# Mutating a Nanobody Against Antibiotic Biosynthesis Monooxygenase

The target is an antibiotic biosynthesis monooxygenase, and the binder is a nanobody, with residues numbered sequentially along each chain.

Target sequence: MGFVIVYRWEIRPGKESQFRQSWEALSQQYCQLYGAEAARLHRGEEQVWMAWTAWPSREQYFLAMERGVPDPEIVEAMDAAVSRRLEPEFLVLEATVE

Starting nanobody, the first parent: DVQLVESGGGSVQAGGSLRLSCAASGKISSSYVMGWFRQAPGKEREGVAAGLSFNGFKYYADSVKGRFTVSLDNAENTVYLQMNSLKPEDTALYYCAAGKSTGIPVSALDGYKYWGQGTQVTVSS

Folding the sequences together gives this model.
Amino acid sequence: MGFVIVYRWEIRPGKESQFRQSWEALSQQYCQLYGAEAARLHRGEEQVWMAWTAWPSREQYFLAMERGVPDPEIVEAMDAAVSRRLEPEFLVLEATVE
Amino acid sequence: DVQLVESGGGSVQAGGSLRLSCAASGKISSSYVMGWFRQAPGKEREGVAAGLSFNGFKYYADSVKGRFTVSLDNAENTVYLQMNSLKPEDTALYYCAAGKSTGIPVSALDGYKYWGQGTQVTVSS
Repeated sequence: MGFVIVYRWEIRPGKESQFRQSWEALSQQYCQLYGAEAARLHRGEEQVWMAWTAWPSREQYFLAMERGVPDPEIVEAMDAAVSRRLEPEFLVLEATVE
Repeated sequence: DVQLVESGGGSVQAGGSLRLSCAASGKISSSYVMGWFRQAPGKEREGVAAGLSFNGFKYYADSVKGRFTVSLDNAENTVYLQMNSLKPEDTALYYCAAGKSTGIPVSALDGYKYWGQGTQVTVSS
């Protein structure tokens, strides 16, 4: 959980279910095959969807991304639902409050 | 079925800049990796930079980090390589590549389906 990437997208009208389903399938593959620890998808109030994706470390994230995509068909279905992708943000855990 | 055409190569003095472009003639899925390789005379071809269009991930070889920037334009099916602070050791034939198989490192030659013909970059002292 020490390294987090935040992704943001604008979703094409009418493609929300396609995006969600594709994102879920892809995120499951990243967790099962590439060592991601968790992923969460949120629909924002400003019509921008956001995902929080956690990795053990920056190194594990970069090793996973360097291997390319796990399933091109899922990525294609996800991308077809997106009208715009914002730049990802990279975050390191600084503090936790229970 | 995809053709890649590089442009922007040339000669420049050390410290100068060049921008390479690679245009694809067919539709390239957003799941594809697009990237740049180079080969200097007498050396093996090596990965320089690459990008995953679907999530914005970018790879750079250690020798070019901070000097080179890769960018992808999915709408135009084009990848760019901005090369700044060029050094004589950057002299090489630069190749564009696309269509990477899953599970193979983006820096590796293996698995890229499409290749350009190369564009020469020469950096003089």

All structures and all changes in binding described here come from computation; none has been measured in a laboratory.

## G103R and V106P

This mutant carries two CDR3 mutations, G103R and V106P, and the predicted effect is neutral. In the parent, G103 and V106 each form a backbone-to-backbone hydrogen bond, with target R67 and E66 respectively, and V106 also touches E66. In the mutant, R103 only grazes E66 and R67, while P106 has no lasting contact. Proline lacks the backbone N–H that other residues can offer to a hydrogen bond. Neighboring I104 forms a new backbone bond with E66, which perhaps offsets part of the loss. The parent stays.

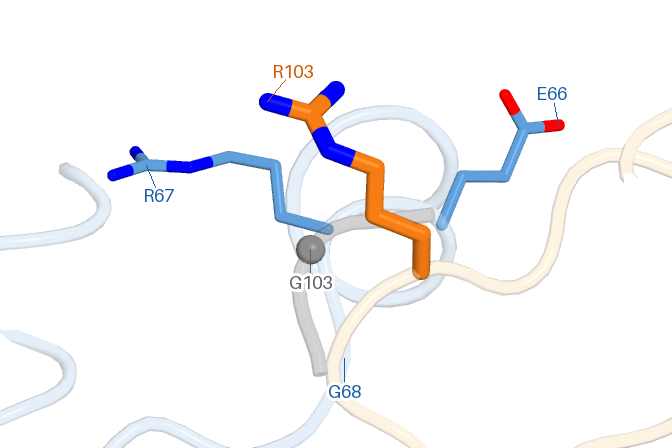
G103R, with the old side chain in gray, the new one in orange and target residues E66, R67 and G68 in blue. The close-ups each come from a single predicted structure, whose polar contacts are dashed; the discussion ignores those that don't recur across predictions.

## S30H and L52E

S30H lies in CDR1 and L52E in CDR2. Together they make a mutant expected to be a far weaker binder. In the parent, S30 hydrogen-bonds to target D79, on a helix, and L52 rests against G68, in a loop. The model does not place the mutant reliably, so its new contacts cannot be read. One possible reason is that glutamate brings a charge where a greasy leucine sat, but the pair does not show which mutation does the harm. The parent is kept.

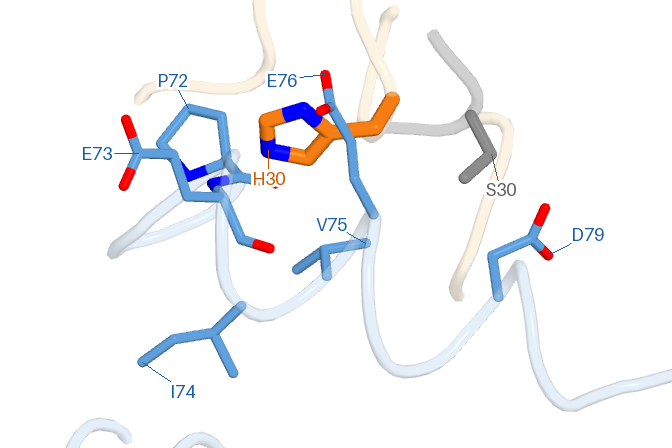
S30H, shown with target residues P72, E73, I74, V75, E76 and D79.

## P105H and V106L

Two neighboring CDR3 residues change here, P105H and V106L, and the predicted effect is again neutral. L106 keeps what V106 had: the backbone bond with target E66 and contact with that residue. This is plausible, since leucine and valine are both greasy and neither blocks a backbone bond. H105 grazes E66 and R67, just as P105 did. Elsewhere, S30 loses its hydrogen bond to D79, S31 its contact with V75, and F54 its backbone bond to R85. Those losses do not show up in the prediction, and the contacts do not say why. The parent does not change.

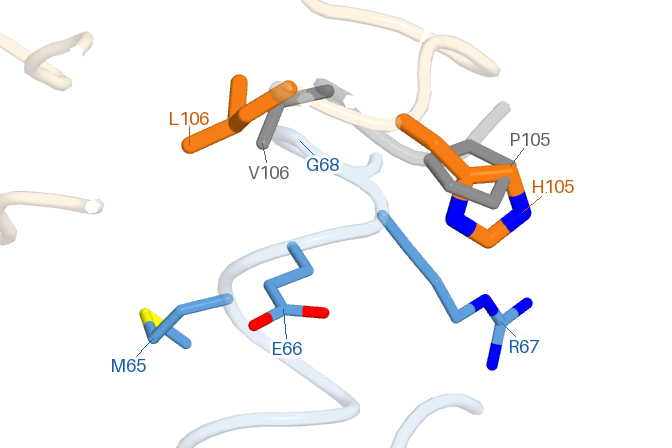
V106L and P105H, shown with target residues M65, E66, R67 and G68.

## K100R, S107Y and G111A

All three mutations, K100R, S107Y and G111A, fall in CDR3, and the predicted effect is positive. In the parent, none of these positions has a lasting contact with the target. In the mutant, R100 lies against target P72 and forms a salt bridge with E76, pairing positive with negative charge on a helix. Y107 grazes E66, A111 still touches nothing, and S101 gains a side-chain hydrogen bond to the backbone of V69. The salt bridge is a likely contributor, though the three mutations are not separated. This mutant becomes the new parent.

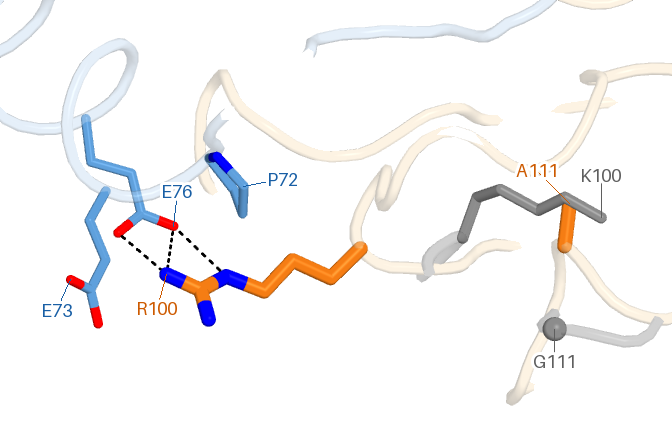
K100R and G111A, shown with target residues P72, E73 and E76.

## S30H, F54Y and V106H

S30H returns, now with F54Y in CDR2 and V106H in CDR3, and the mutant is expected to be a much weaker binder. In the parent, S30 bonds to target D79, V106 holds its backbone bond with E66, and F54 sits among L26, V69 and V75 while its backbone bonds to R85. None of the three new residues is placed reliably. Tyrosine would bring a polar hydroxyl to F54's largely greasy surroundings, which may be unwelcome, but the blame cannot be divided among the three. The parent remains in place.

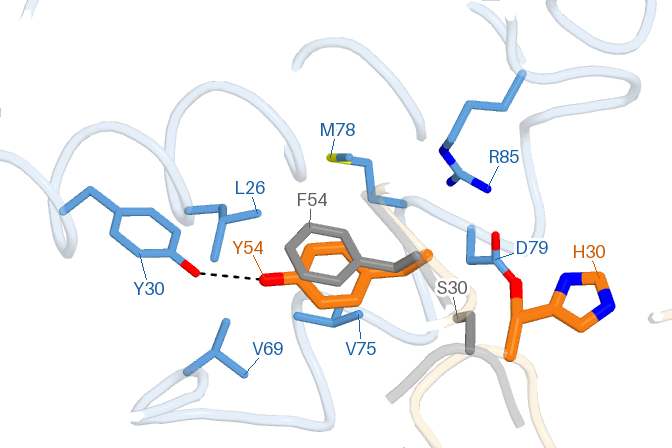
F54Y and S30H, shown with target residues L26, Y30, V69, V75, M78, D79 and R85.

## S29T, R100K and Y107G

This mutant combines S29T in CDR1 with R100K and Y107G in CDR3, and the predicted effect is negative. Yet T29 keeps both the hydrogen bond and the contact that S29 makes with target E76, and K100 keeps the salt bridge with E76 and the contact with P72. Only Y107's light touch on E66 disappears, as glycine has no side chain to replace the tyrosine ring. That loss may matter, but the contacts alone do not settle the result. The parent carries on unchanged.

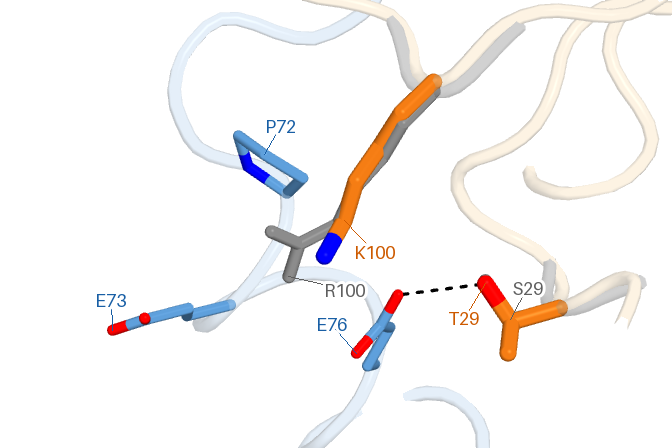
R100K and S29T, shown with target residues P72, E73 and E76.

## S29T and A108S

S29T is tried again, this time with A108S in CDR3, and the mutant is expected to be a stronger binder. T29 again keeps the hydrogen bond to target E76 and the contact with it. S108, like A108, has no lasting contact with the target. Threonine retains serine's hydroxyl and adds a methyl group, so it suits this spot at least as far as the contacts go. They do not explain the gain, however, and either mutation could be behind it. Both are carried forward in the new parent.

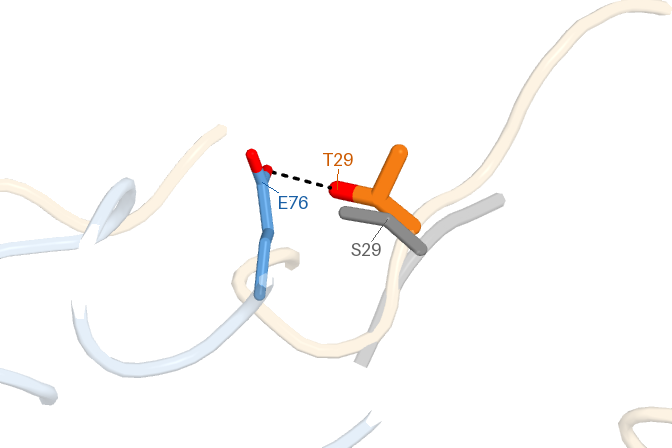
S29T, shown with target residue E76.

## L52F, N55F and P105H

Two CDR2 mutations, L52F and N55F, join P105H in CDR3, and the predicted effect is negative. The contacts suggest the opposite. F52 keeps L52's contact with target G68 and adds V69 and V75. N55 merely grazes Y7, Y30, M65 and R85, whereas F55 settles against Y7, L26 and Y30. H105 now presses on E66 and R67, and F54, T102 and G103 gain contacts too. Perhaps fitting in two bulky rings has a cost that a contact list does not show. The parent holds.

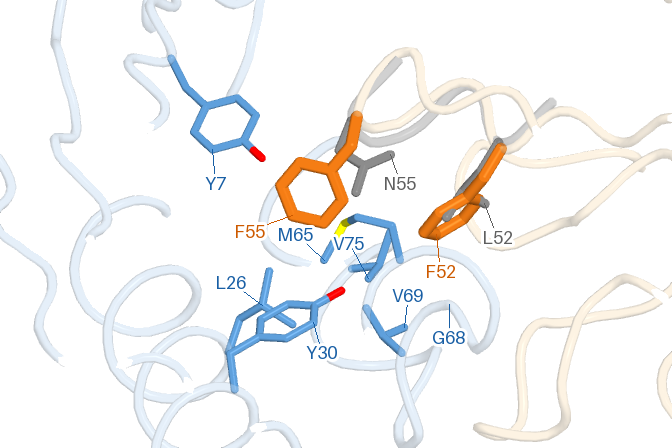
N55F and L52F, shown with target residues Y7, L26, Y30, M65, G68, V69 and V75.

## Y59N, I104R and V106Y

With Y59N in CDR2 and I104R and V106Y in CDR3, the mutant is expected to be a weaker binder. Y59 lies against target E66; N59 instead hydrogen-bonds to E66 and touches F62. R104 grazes E66 and R67, as I104 did. Y106 reaches M65, E66 and G68, and its side chain bonds to the backbone of M65, but the backbone bond that V106 holds with E66 is gone. F57 also loses its contact with E66. The new side-chain contacts may not repay the lost backbone bond, though three mutations are mixed here. The parent is retained.

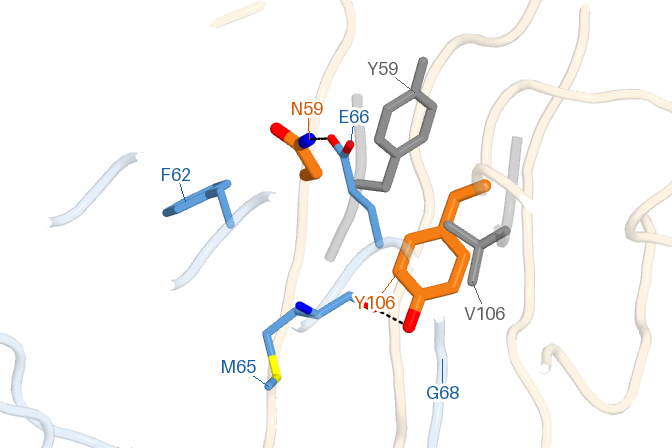
V106Y and Y59N, shown with target residues F62, M65, E66 and G68.

## F57D and R100H

F57D in CDR2 is paired with R100H in CDR3, and the predicted effect is strongly negative. In the parent, F57 covers target Y61, F62, M65 and E66 on a helix, and R100 holds its salt bridge with E76. Neither new residue is placed reliably. Aspartate is a poor match for this patch: it gives up a greasy ring and brings negative charge close to the negative E66. That probably hurts, although R100H may add to the damage. The parent stands.

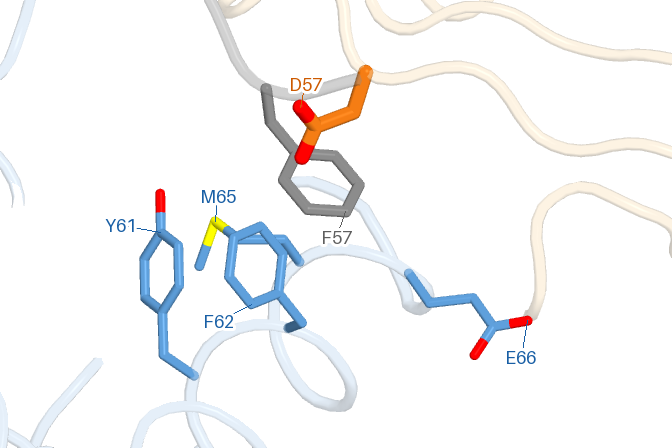
F57D, shown with target residues Y61, F62, M65 and E66.

## S31T and I104L

S31T in CDR1 and I104L in CDR3 are both small changes, yet the mutant is expected to be a far weaker binder. T31 keeps everything S31 has: contact with target P72, V75 and E76, and a hydrogen bond to E76. L104 even gains a backbone bond with R67. The losses are next door, where T29 lets go of E76 and S30 of D79. The extra methyl group at position 31 may disturb those neighbors, but I104L cannot be ruled out as the cause. The parent is not replaced.

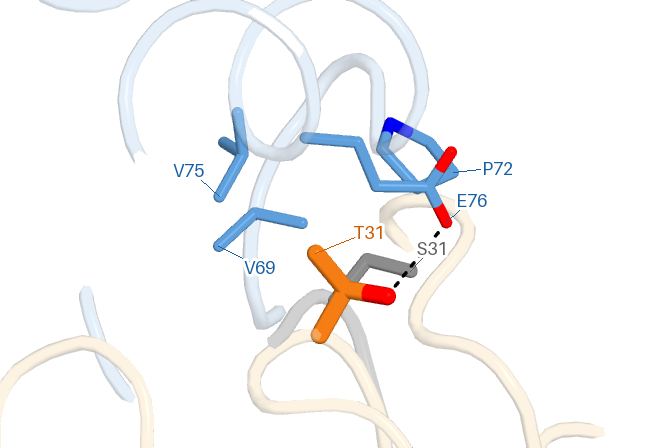
S31T, shown with target residues V69, P72, V75 and E76.

## N55V and G103E

N55V in CDR2 and G103E in CDR3 give a mutant whose predicted effect is negative. V55 turns N55's grazing touches into firmer contact with target M65. G103, which forms backbone bonds with R67 and V69, becomes E103, which touches only P70. Losing both backbone bonds is a plausible reason for the drop. The earlier G103R also lost a backbone bond without a predicted penalty, but there I104 formed a new one. The parent persists.

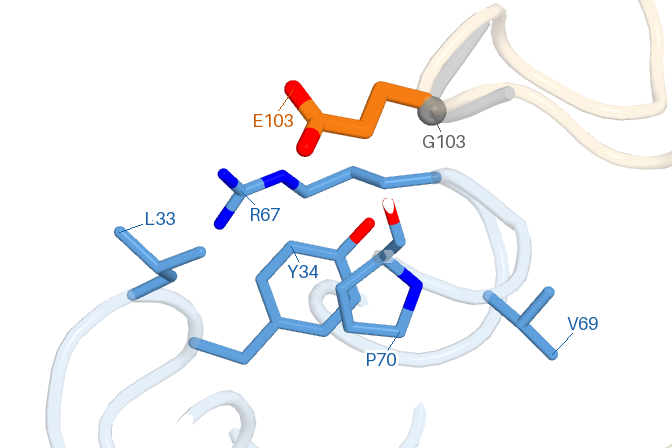
G103E, shown with target residues L33, Y34, R67, V69 and P70.

## T29K and N55D

T29K in CDR1 and N55D in CDR2 both introduce charge, and the mutant is expected to be a much weaker binder. K29 still touches target E76 but loses T29's hydrogen bond to it. D55 gains hydrogen bonds to Y7 and Y61, contact with Y7 and M65, and a backbone bond to R85. On paper, that looks like a fair exchange. The contacts do not explain so large a drop, and neither mutation is tested alone. The parent is unchanged.

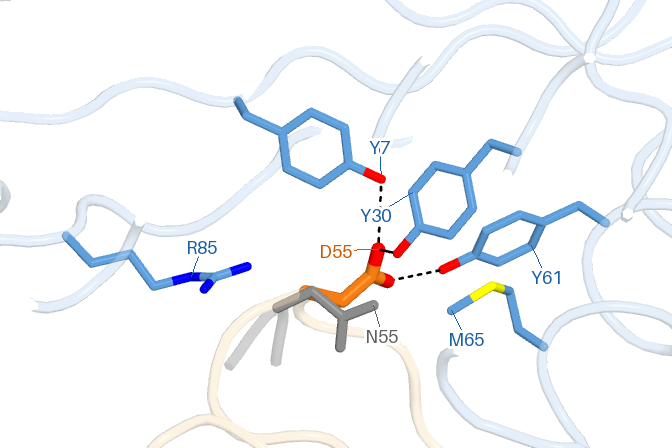
N55D, shown with target residues Y7, Y30, Y61, M65 and R85.

## S53R and V106W

S53R in CDR2 is combined with V106W in CDR3, and the predicted effect is positive. R53 loses even the faint touch S53 has on target R85. W106 keeps V106's backbone bond with E66 and its contact there, now with a large aromatic side chain. Around them, F54 gains contact with D79 and R85, and the Y59 side chain bonds to the backbone of M65, while F57 loses E66. The broader surface of tryptophan may help, but S53R is not isolated. This mutant becomes the parent.

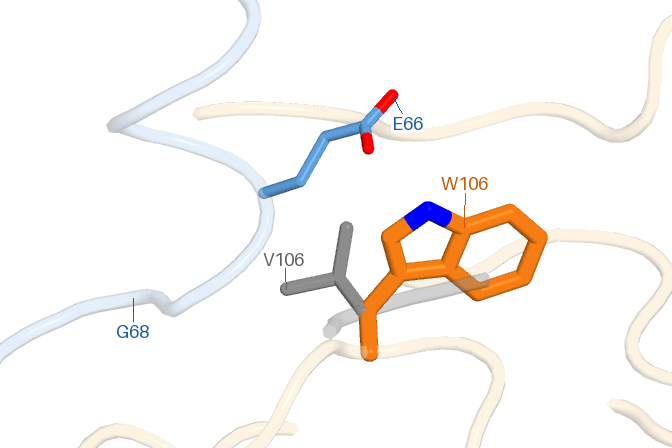
V106W, shown with target residues E66 and G68.

## T29R, S31R and F54Y

Two CDR1 arginines, T29R and S31R, arrive with F54Y in CDR2, and the mutant is expected to be a far weaker binder. In the parent, T29 and S31 both hydrogen-bond to target E76, and F54 touches L26, V75, M78, D79 and R85. None of the replacements is placed reliably. Two long, positively charged side chains may crowd a spot where R100 already pairs with E76, though F54Y could be as much to blame. The parent survives.

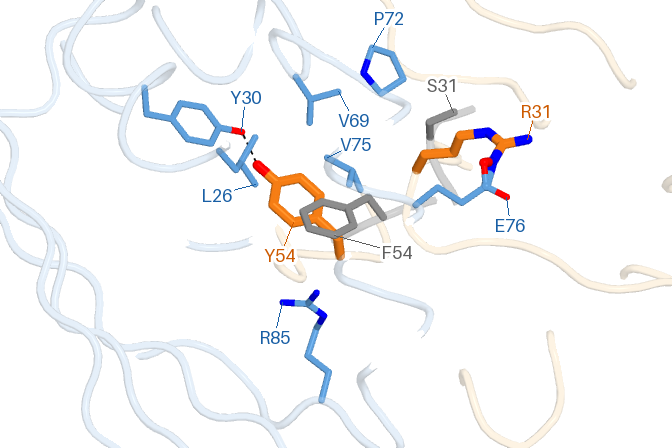
F54Y and S31R, shown with target residues L26, Y30, V69, P72, V75, E76 and R85.

## F54H and P105M

F54H in CDR2 and P105M in CDR3 make a mutant with a strongly negative predicted effect. The parent's F54 fills the same pocket of contacts as before, with its backbone bonded to target R85, and P105 rests on R67. Neither new residue has a reliable position. Histidine is more polar than phenylalanine, which may suit L26, V75 and M78 poorly, but P105M is a second possible cause. The parent stays as it is.

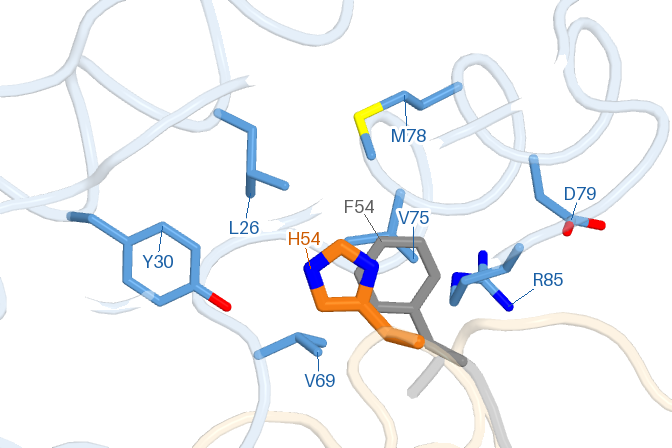
F54H, shown with target residues L26, Y30, V69, V75, M78, D79 and R85.

## The final design

The last parent is the best design overall. It carries S29T, S53R, K100R, V106W, S107Y, A108S and G111A, and is expected to be a far stronger binder than the starting nanobody.

Final nanobody: DVQLVESGGGSVQAGGSLRLSCAASGKITSSYVMGWFRQAPGKEREGVAAGLRFNGFKYYADSVKGRFTVSLDNAENTVYLQMNSLKPEDTALYYCAAGRSTGIPWYSLDAYKYWGQGTQVTVSS

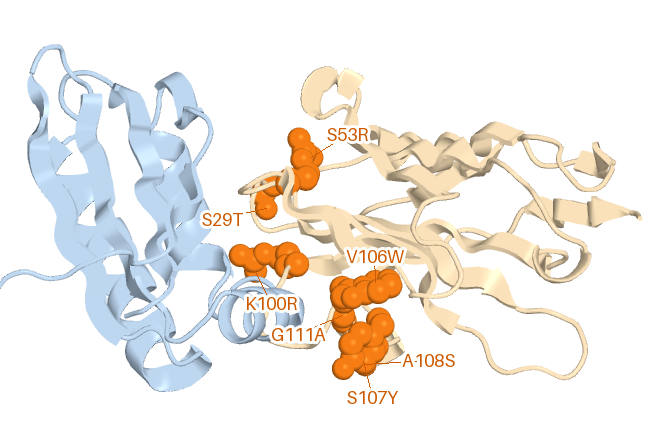
The whole final complex, with the target in pale blue, the binder in pale orange, and the side chains that differ from the start as orange spheres.

## What this target wants from a binder

The predictions favor greasy aromatic rings in CDR2. F54 sits among L26, V75 and M78, and F57 covers Y61, F62 and M65. Every mutant that changes either residue is predicted to be far weaker, though always with other mutations present. Polar or charged replacements are best avoided there.

Near the target's E76, the predictions favor small hydroxyl side chains at 29 and 31, with a positive charge at 100. Serine and threonine both keep the contacts at 29, while mutants with lysine or arginine there fare badly. At 31, even threonine appears in a much weaker mutant. Arginine at 100 comes with a gain; lysine keeps the same contacts, but in a mutant that loses ground. S30, beside D79, is best left alone, as both mutants with histidine there collapse.

In CDR3, backbone bonds with E66 and the R67–V69 stretch deserve protection. Glycine suits 103. At 106, tryptophan joins a gain and keeps the backbone bond, leucine is neutral, and tyrosine, which loses that bond, appears in a weaker mutant.

Finally, more contacts do not guarantee a better prediction. Filling position 55 with phenylalanine, valine or aspartate adds contacts each time, and each of those mutants is predicted to be weaker. Since nearly all these mutations were tested in combination, each lesson is a lead to test singly, not a rule.